User: The target is the E9imm peptide from Streptomycetaceae: MVMAREAAVSMVQRIMDADRVNDAEIDRLLTALGAGLGCPSGYVSDLIFWPKGPSPTAAEVVDQALEYRPFAL

The starting minibinder is: ESLKDRVIKLFEKYAELGGGGASKFILIELSNEFGISAEEFEELVKEILEENPDLDKIEKLRYKHMVRVYKRFIKSQ

This is the structural model for those sequences.
């Protein structure tokens, strides 16, 4: 992992607060999160925009992304 | 049923279901079932957001973000 958890939480929070952040910056943040957390960027965006249940906090999004498993058992 | 209404229903469907792959399924439906161009989708989203100013932040971001993702998806086809 090349990204500190606290930095990832801050980046997710910026996306969630993004009425002041343009769409291109959101895309860059999602791409960086995917690379830094070791999961597809679409997985991170689905956790944020399309959660299964109540809306998560930024910390919960990061923690869920870190649990990404390409091989589910 | 108008294309705008179909887009709204599509987003409402996946907002209820949630889960991994939701954005990918939306992209496939927009391109394969609706046959909507990236430019048409962008214009529809602008209209939806203008007509529904009381949507919360995440709801508005879903639409705006999906426009960007759809443009990339169409270009990659």
């Amino acid at each position: 992992m090349v990204m500190a958890r606290e930095a990832a939480v801050s980046m997710v929070q910026r996306i969630m607060d993004a009425d002041r952040v343009n769409d291109a910056e959101i895309d860059r943040l999602l791409t960086a999160l995917g690379a830094g957390l070791g999961c597809p960027s679409g997985y991170v965006s689905d956790l944020i925009f399309w959660p299964k249940g109540p809306s998560p906090t930024a910390a919960e999004v990061v923690d869920q992304a870190l649990e990404y498993r390409p091989f589910a058992l | 049923e108008s294309l705008k209404d179909r887009v709204i229903k599509l987003f409402e469907k996946y907002a209820e279901l949630g889960g991994g792959g939701a954005s990918k399924f939306i992209l496939i439906e927009l391109s394969n079932e609706f046959g909507i161009s990236a430019e048409e989708f962008e214009e529809l989203v602008k209209e939806i957001l203008e007509e529904n100013p009381d949507l919360d932040k995440i709801e508005k971001l879903r639409y705006k973000h999906m426009v960007r993702v759809y443009k990339r998806f169409i270009k990659s086809q």

Model: All structures and binding outcomes here are in silico predictions, not measurements.

User: The first mutant is R62F/R68A. Binder Arg62 lies against target Phe49 and Trp50 and hydrogen-bonds to Phe49's backbone, while Arg68 touches target Asp23 and Ala24 and forms a salt bridge with Asp27. What happens?

Model: It ranks far lower than the start, with no reliable pose. Losing polar anchors at two sites may explain this, but neither change is isolated.

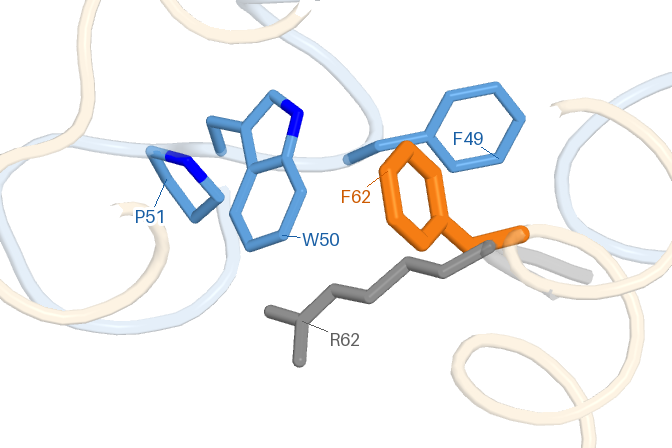
R62F beside target Phe49, Trp50 and Pro51, with the old side chain gray, the new one orange and target residues blue. These views use one predicted model apiece and draw its polar contacts as dashes; some don't hold up in repeat predictions, and the text doesn't count them.

User: What about Y14D/G20H? Binder Tyr14 rests on target Trp50, and loop residue Gly20 grazes target Asp46.

Model: It ranks level with the start. Asp14 still meets Trp50, and His20 reaches target Tyr43. Either both changes matter little or their effects cancel.

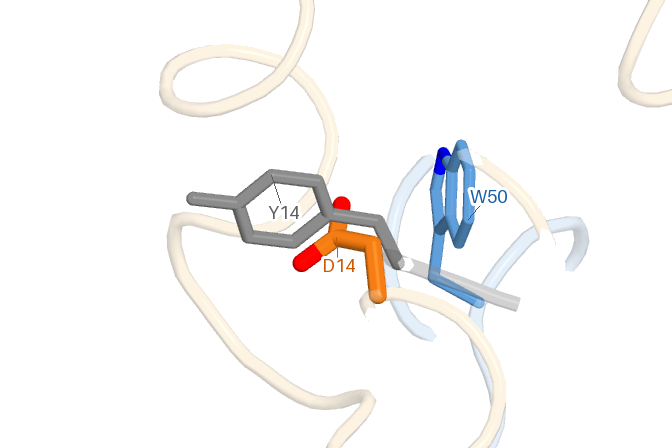
Y14D next to target Trp50.

User: And L17E/R68Y? Binder Leu17 brushes target Lys52, and Arg68 pairs with target Asp27.

Model: The ranking hardly moves. Glu17 stays marginal, while Tyr68 lies against target Asp23 and Asp27. The salt bridge seems dispensable, at least when a large polar side chain takes its place.

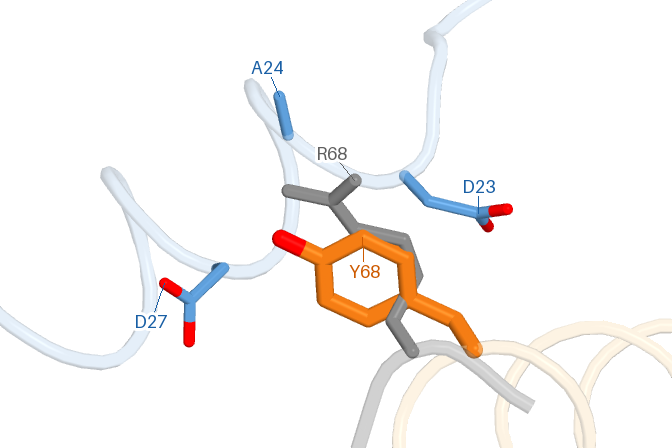
R68Y with target Asp23, Ala24 and Asp27.

User: How does K57M/L61P/R68M fare? Binder Lys57 skims target Met16 and Asp19, Leu61 sits against target Ala18 and Phe49, and Arg68 has its Asp27 bridge.

Model: It underperforms the start by a wide margin in silico and cannot be placed confidently. Proline is the natural suspect: lacking a backbone NH, it could distort the binder's fourth helix where it meets Phe49. The other changes may contribute.

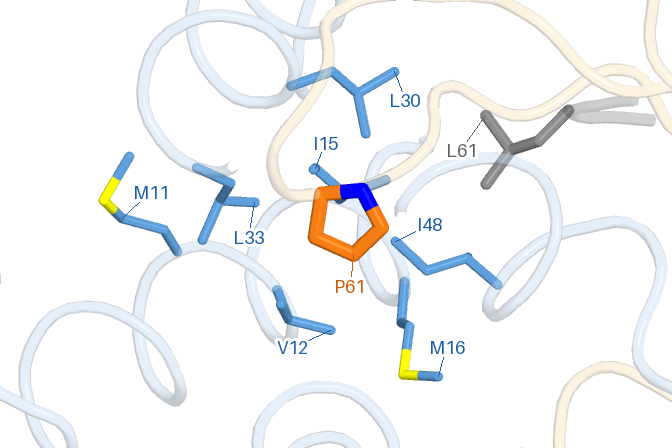
L61P, laid onto the earlier design's pose, with target residues including Ile15, Met16, Leu30 and Ile48.

User: What does L17I do alone, at that first-helix position bordering target Lys52?

Model: It ranks about the same. Ile17 remains peripheral, and a new salt bridge from binder Arg68 to target Asp23 brings no evident benefit.

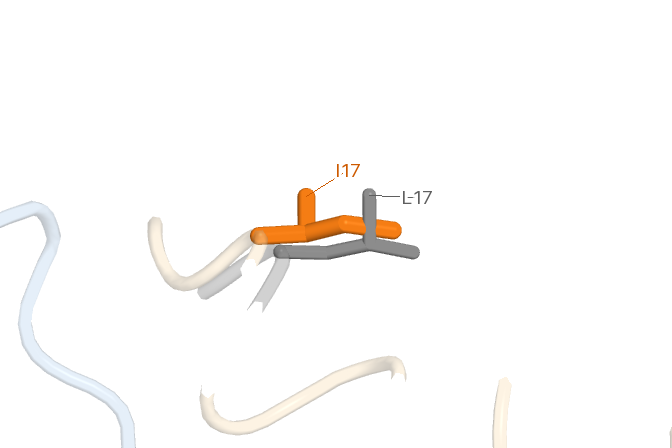
L17I, with no target residue near enough to draw.

User: And K64L, where the binder's lysine only just reaches target Asp23?

Model: This mutant ties with the start. Leu64 makes equally little contact, suggesting that the charge contributes little in this design.

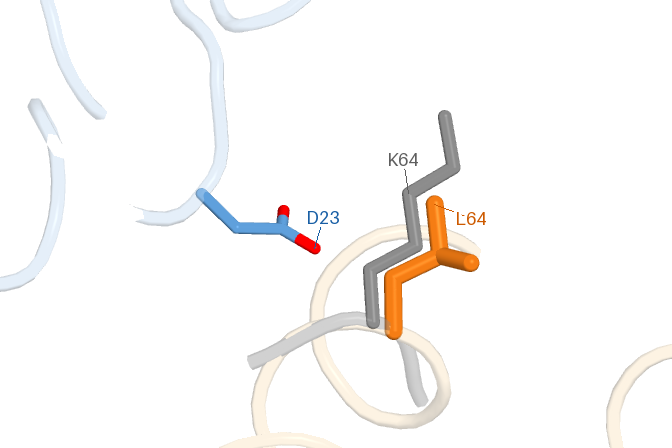
K64L near target Asp23.

User: Next is G18L/L61Y/K64H. Binder Gly18 skirts target Trp50, Pro51 and Lys52, Leu61 contacts target Ala18 and Phe49, and Lys64 grazes Asp23.

Model: It ranks lower than the start, and its pose is uncertain. Tyrosine may crowd the space leucine fills, or the loop may need glycine's flexibility; the effects cannot be separated.

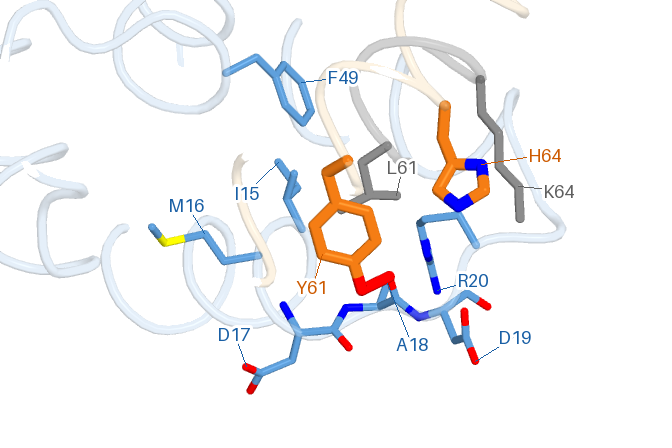
L61Y/K64H near target residues including Met16, Ala18, Asp19 and Phe49.

User: What about R62S, replacing the binder arginine that contacts target Phe49 and Trp50?

Model: The rank is essentially unchanged. Ser62 still touches Phe49 but loses the backbone hydrogen bond and the Trp50 contact. Binder Leu61 now reaches target Ile26, and binder His65 reaches target Leu30, perhaps compensating. Losing Arg62 is therefore not enough to explain R62F/R68A.

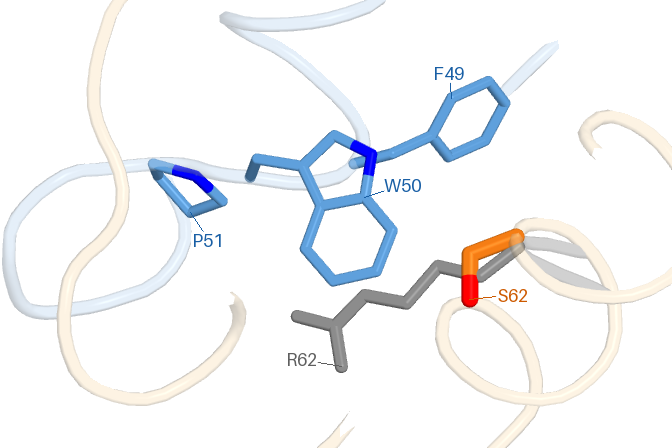
R62S beside target Phe49, Trp50 and Pro51.

User: And A22L/R72N? Binder Ala22 touches target Trp50 and hydrogen-bonds through its backbone to Asp46; binder Arg72 bridges to target Asp27.

Model: It comes out even with the start. Leu22 keeps both contacts, as a backbone bond needs no particular side chain. Asn72 disengages, possibly offset by binder Lys57 bonding to target Met16's backbone and binder His65 meeting target Ser45.

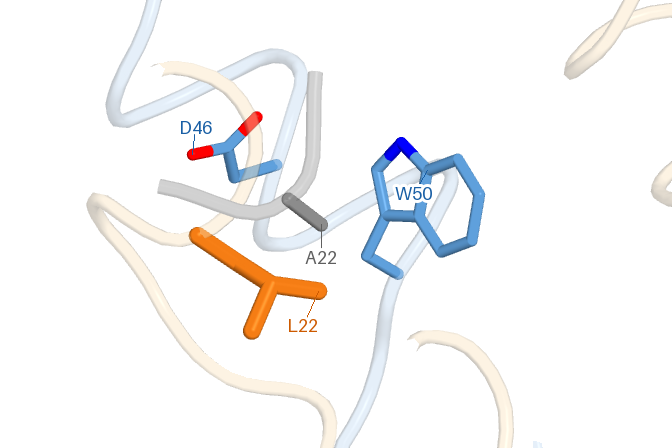
A22L with target Asp46 and Trp50.

User: How about G20P, at the loop glycine that grazes target Asp46?

Model: It outperforms the start in silico and becomes the running best. Pro20 rests against target Tyr43. Binder Lys57 and Lys64 gain salt bridges to target Asp19 and Asp23, respectively, and Leu61 reaches target Ile26. Since His20 also meets Tyr43 without a gain in its mutant, proline may additionally help by stiffening the loop around Asp46.

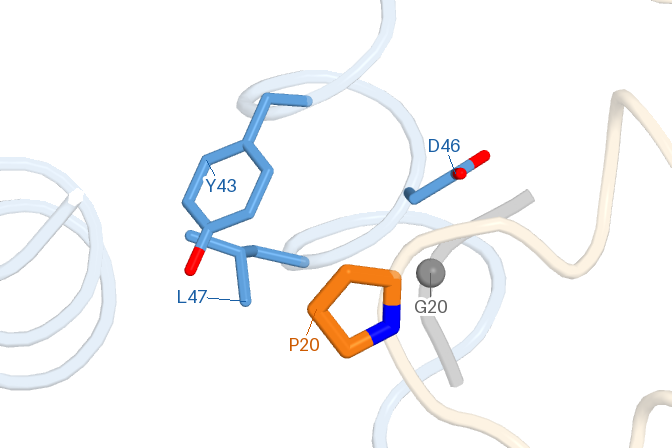
G20P among target Tyr43, Asp46 and Leu47.

User: With Pro20 retained, what does F11W/S23T do? Binder Phe11 contacts target Trp50, and Ser23 hydrogen-bonds to target Asp46 through backbone and side chain.

Model: It ranks higher, and both changes carry forward. Trp11 and Thr23 keep those contacts, although the two new lysine bridges disappear, as does binder Ile58's contact with target Phe49. A larger ring may cover Trp50 better, while threonine preserves the hydroxyl, but this mutant cannot assign the credit.

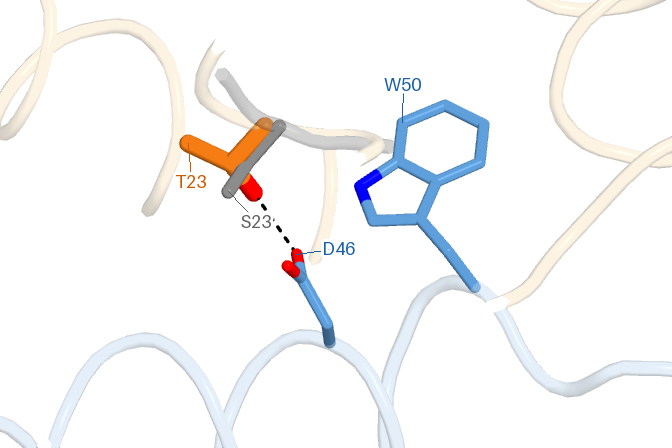
S23T beside target Asp46 and Trp50.

User: Then A22T/H65L/I74M? Binder Ala22 meets target Asp46 and Trp50, His65 now lies against target Leu30 and Phe49, and Ile74 has no lasting contact.

Model: This mutant outperforms the running best in silico and replaces it. Thr22 and Leu65 keep the same partners, and Met74 stays unengaged. Binder Ile58 regains Phe49, and Lys64 its Asp23 bridge. Leucine plausibly suits the nonpolar Leu30 and Phe49 surface better than histidine, though its effect is not isolated.

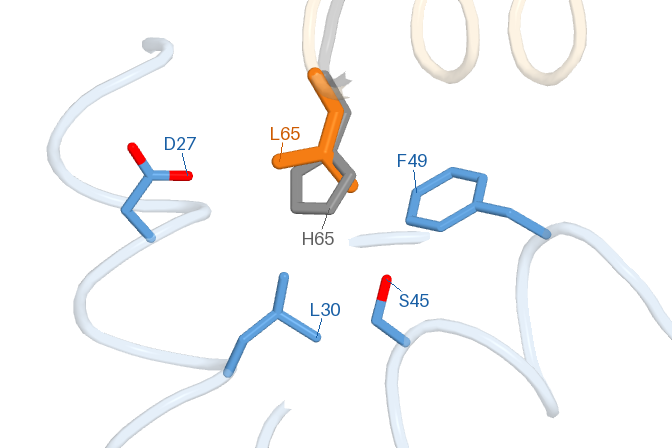
H65L among target Asp27, Leu30, Ser45 and Phe49.

User: What of D56S/I58M? Binder Asp56 sits in a loop without steady target contact, while Ile58 touches target Met16 and Phe49.

Model: It ranks lower than the running best. Met58 keeps both partners, but the Lys64 bridge to Asp23 is lost. Methionine's flexibility or an altered loop could be responsible.

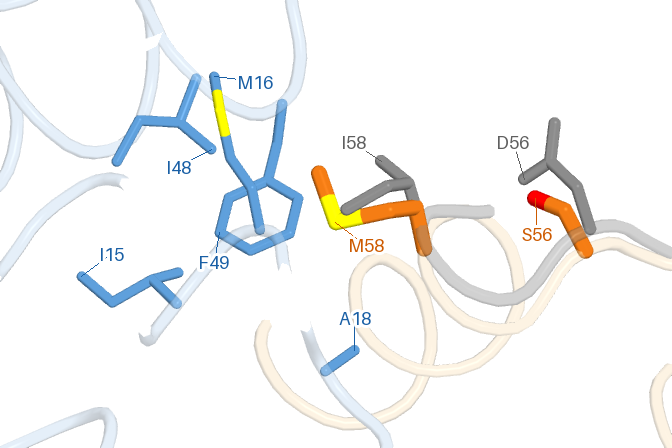
D56S/I58M with target Ile15, Met16, Ala18, Ile48 and Phe49.

User: And I58M/V69A/K75A, combining that same Ile58 change with two at fourth-helix positions lacking steady target contact?

Model: It underperforms in silico. Met58 retains its partners, but binder Leu61 leaves target Ala18, Leu65 shifts from target Leu30 to target Ile26, and Lys64 touches Asp23 without bridging. Binder Arg68 gains target Ala24. The helix may sit less favorably, with no single change clearly to blame.

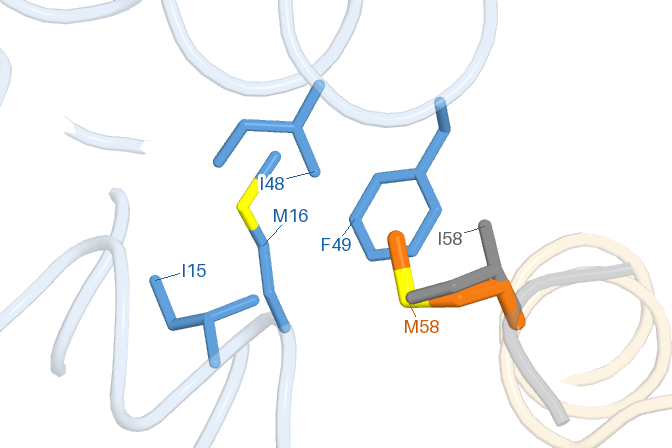
I58M near target Ile15, Met16, Ile48 and Phe49.

User: What happens with W11F/L17I? Binder Trp11 lies on target Trp50, and Leu17 brushes target Lys52.

Model: The mutant ranks lower. Phe11 still meets Trp50, joined by binder Ala15, while Ile58 loses target Met16. Because L17I alone is neutral in the starting design, the smaller ring is the likelier cause, supporting a role for Trp11 in the earlier gain.

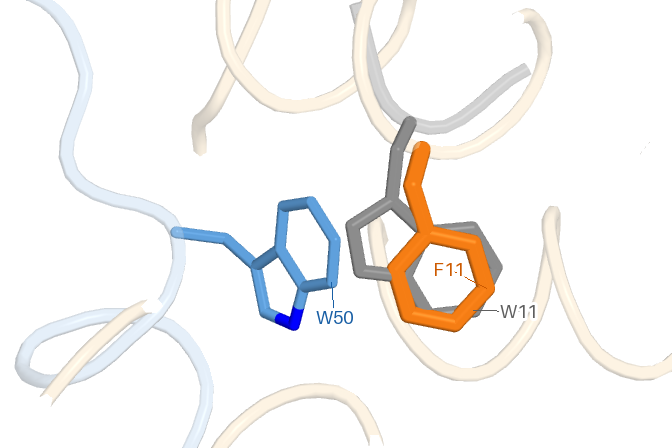
W11F against target Trp50.

User: And L17I/I26V/I58M? Binder Leu17 borders target Lys52, binder Ile26 touches target Trp50, and Ile58 meets target Met16 and Phe49.

Model: It ranks alongside the running best, which stays. Those contacts persist, and binder Pro20 also reaches target Leu47. Met58 thus does not always lower the rank, and the contacts do not clearly explain why.

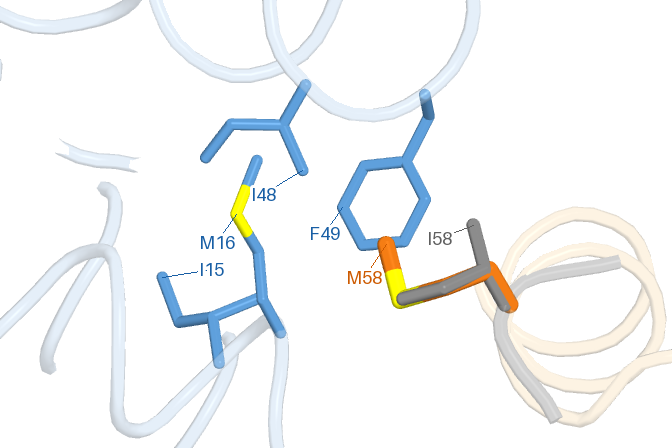
I58M beside target Ile15, Met16, Ile48 and Phe49.

User: Which design is best overall?

Model: The one carrying F11W/G20P/A22T/S23T/H65L/I74M ranks far higher than the start, with a confidently predicted interface: ESLKDRVIKLWEKYAELGGPGTTKFILIELSNEFGISAEEFEELVKEILEENPDLDKIEKLRYKLMVRVYKRFMKSQ

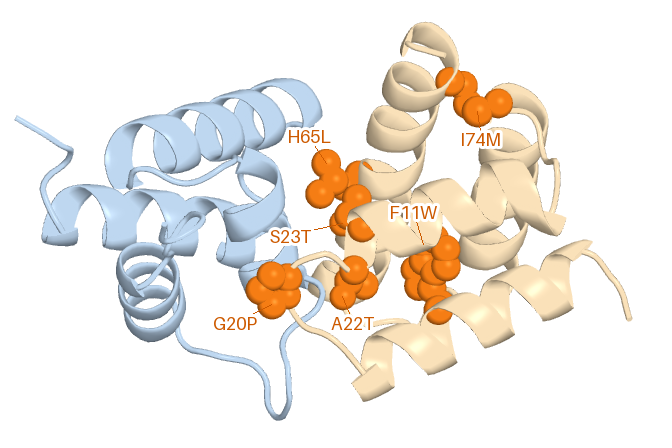
The final complex, with the target pale blue, the binder pale orange and side chains differing from the start as orange spheres.

User: What does this target want from a binder?

Model: The predictions favor surrounding target Trp50 with largely aromatic and nonpolar side chains, including binder Trp11, Tyr14, Ile26 and Met66, with tryptophan apparently preferred at 11. In the binder's loop, Gly19 bonds to Trp50's backbone, and proline at 20, the only gain traced to a single change, meets target Tyr43. Target Asp46 accepts hydrogen bonds from the backbone of binder residues 21 to 23 and a hydroxyl at 23.

Along the fourth helix, they favor aliphatic residues at 58, 61 and 65 around target Phe49. Binder Lys64, Arg68 and Arg72 complement target Asp23 and Asp27, although each, like Arg62, is replaceable in some mutant of the starting design. The predictions argue against proline or tyrosine at 61 and against R62F with R68A, and suggest caution with methionine at 58, though all these warnings rest on combined changes.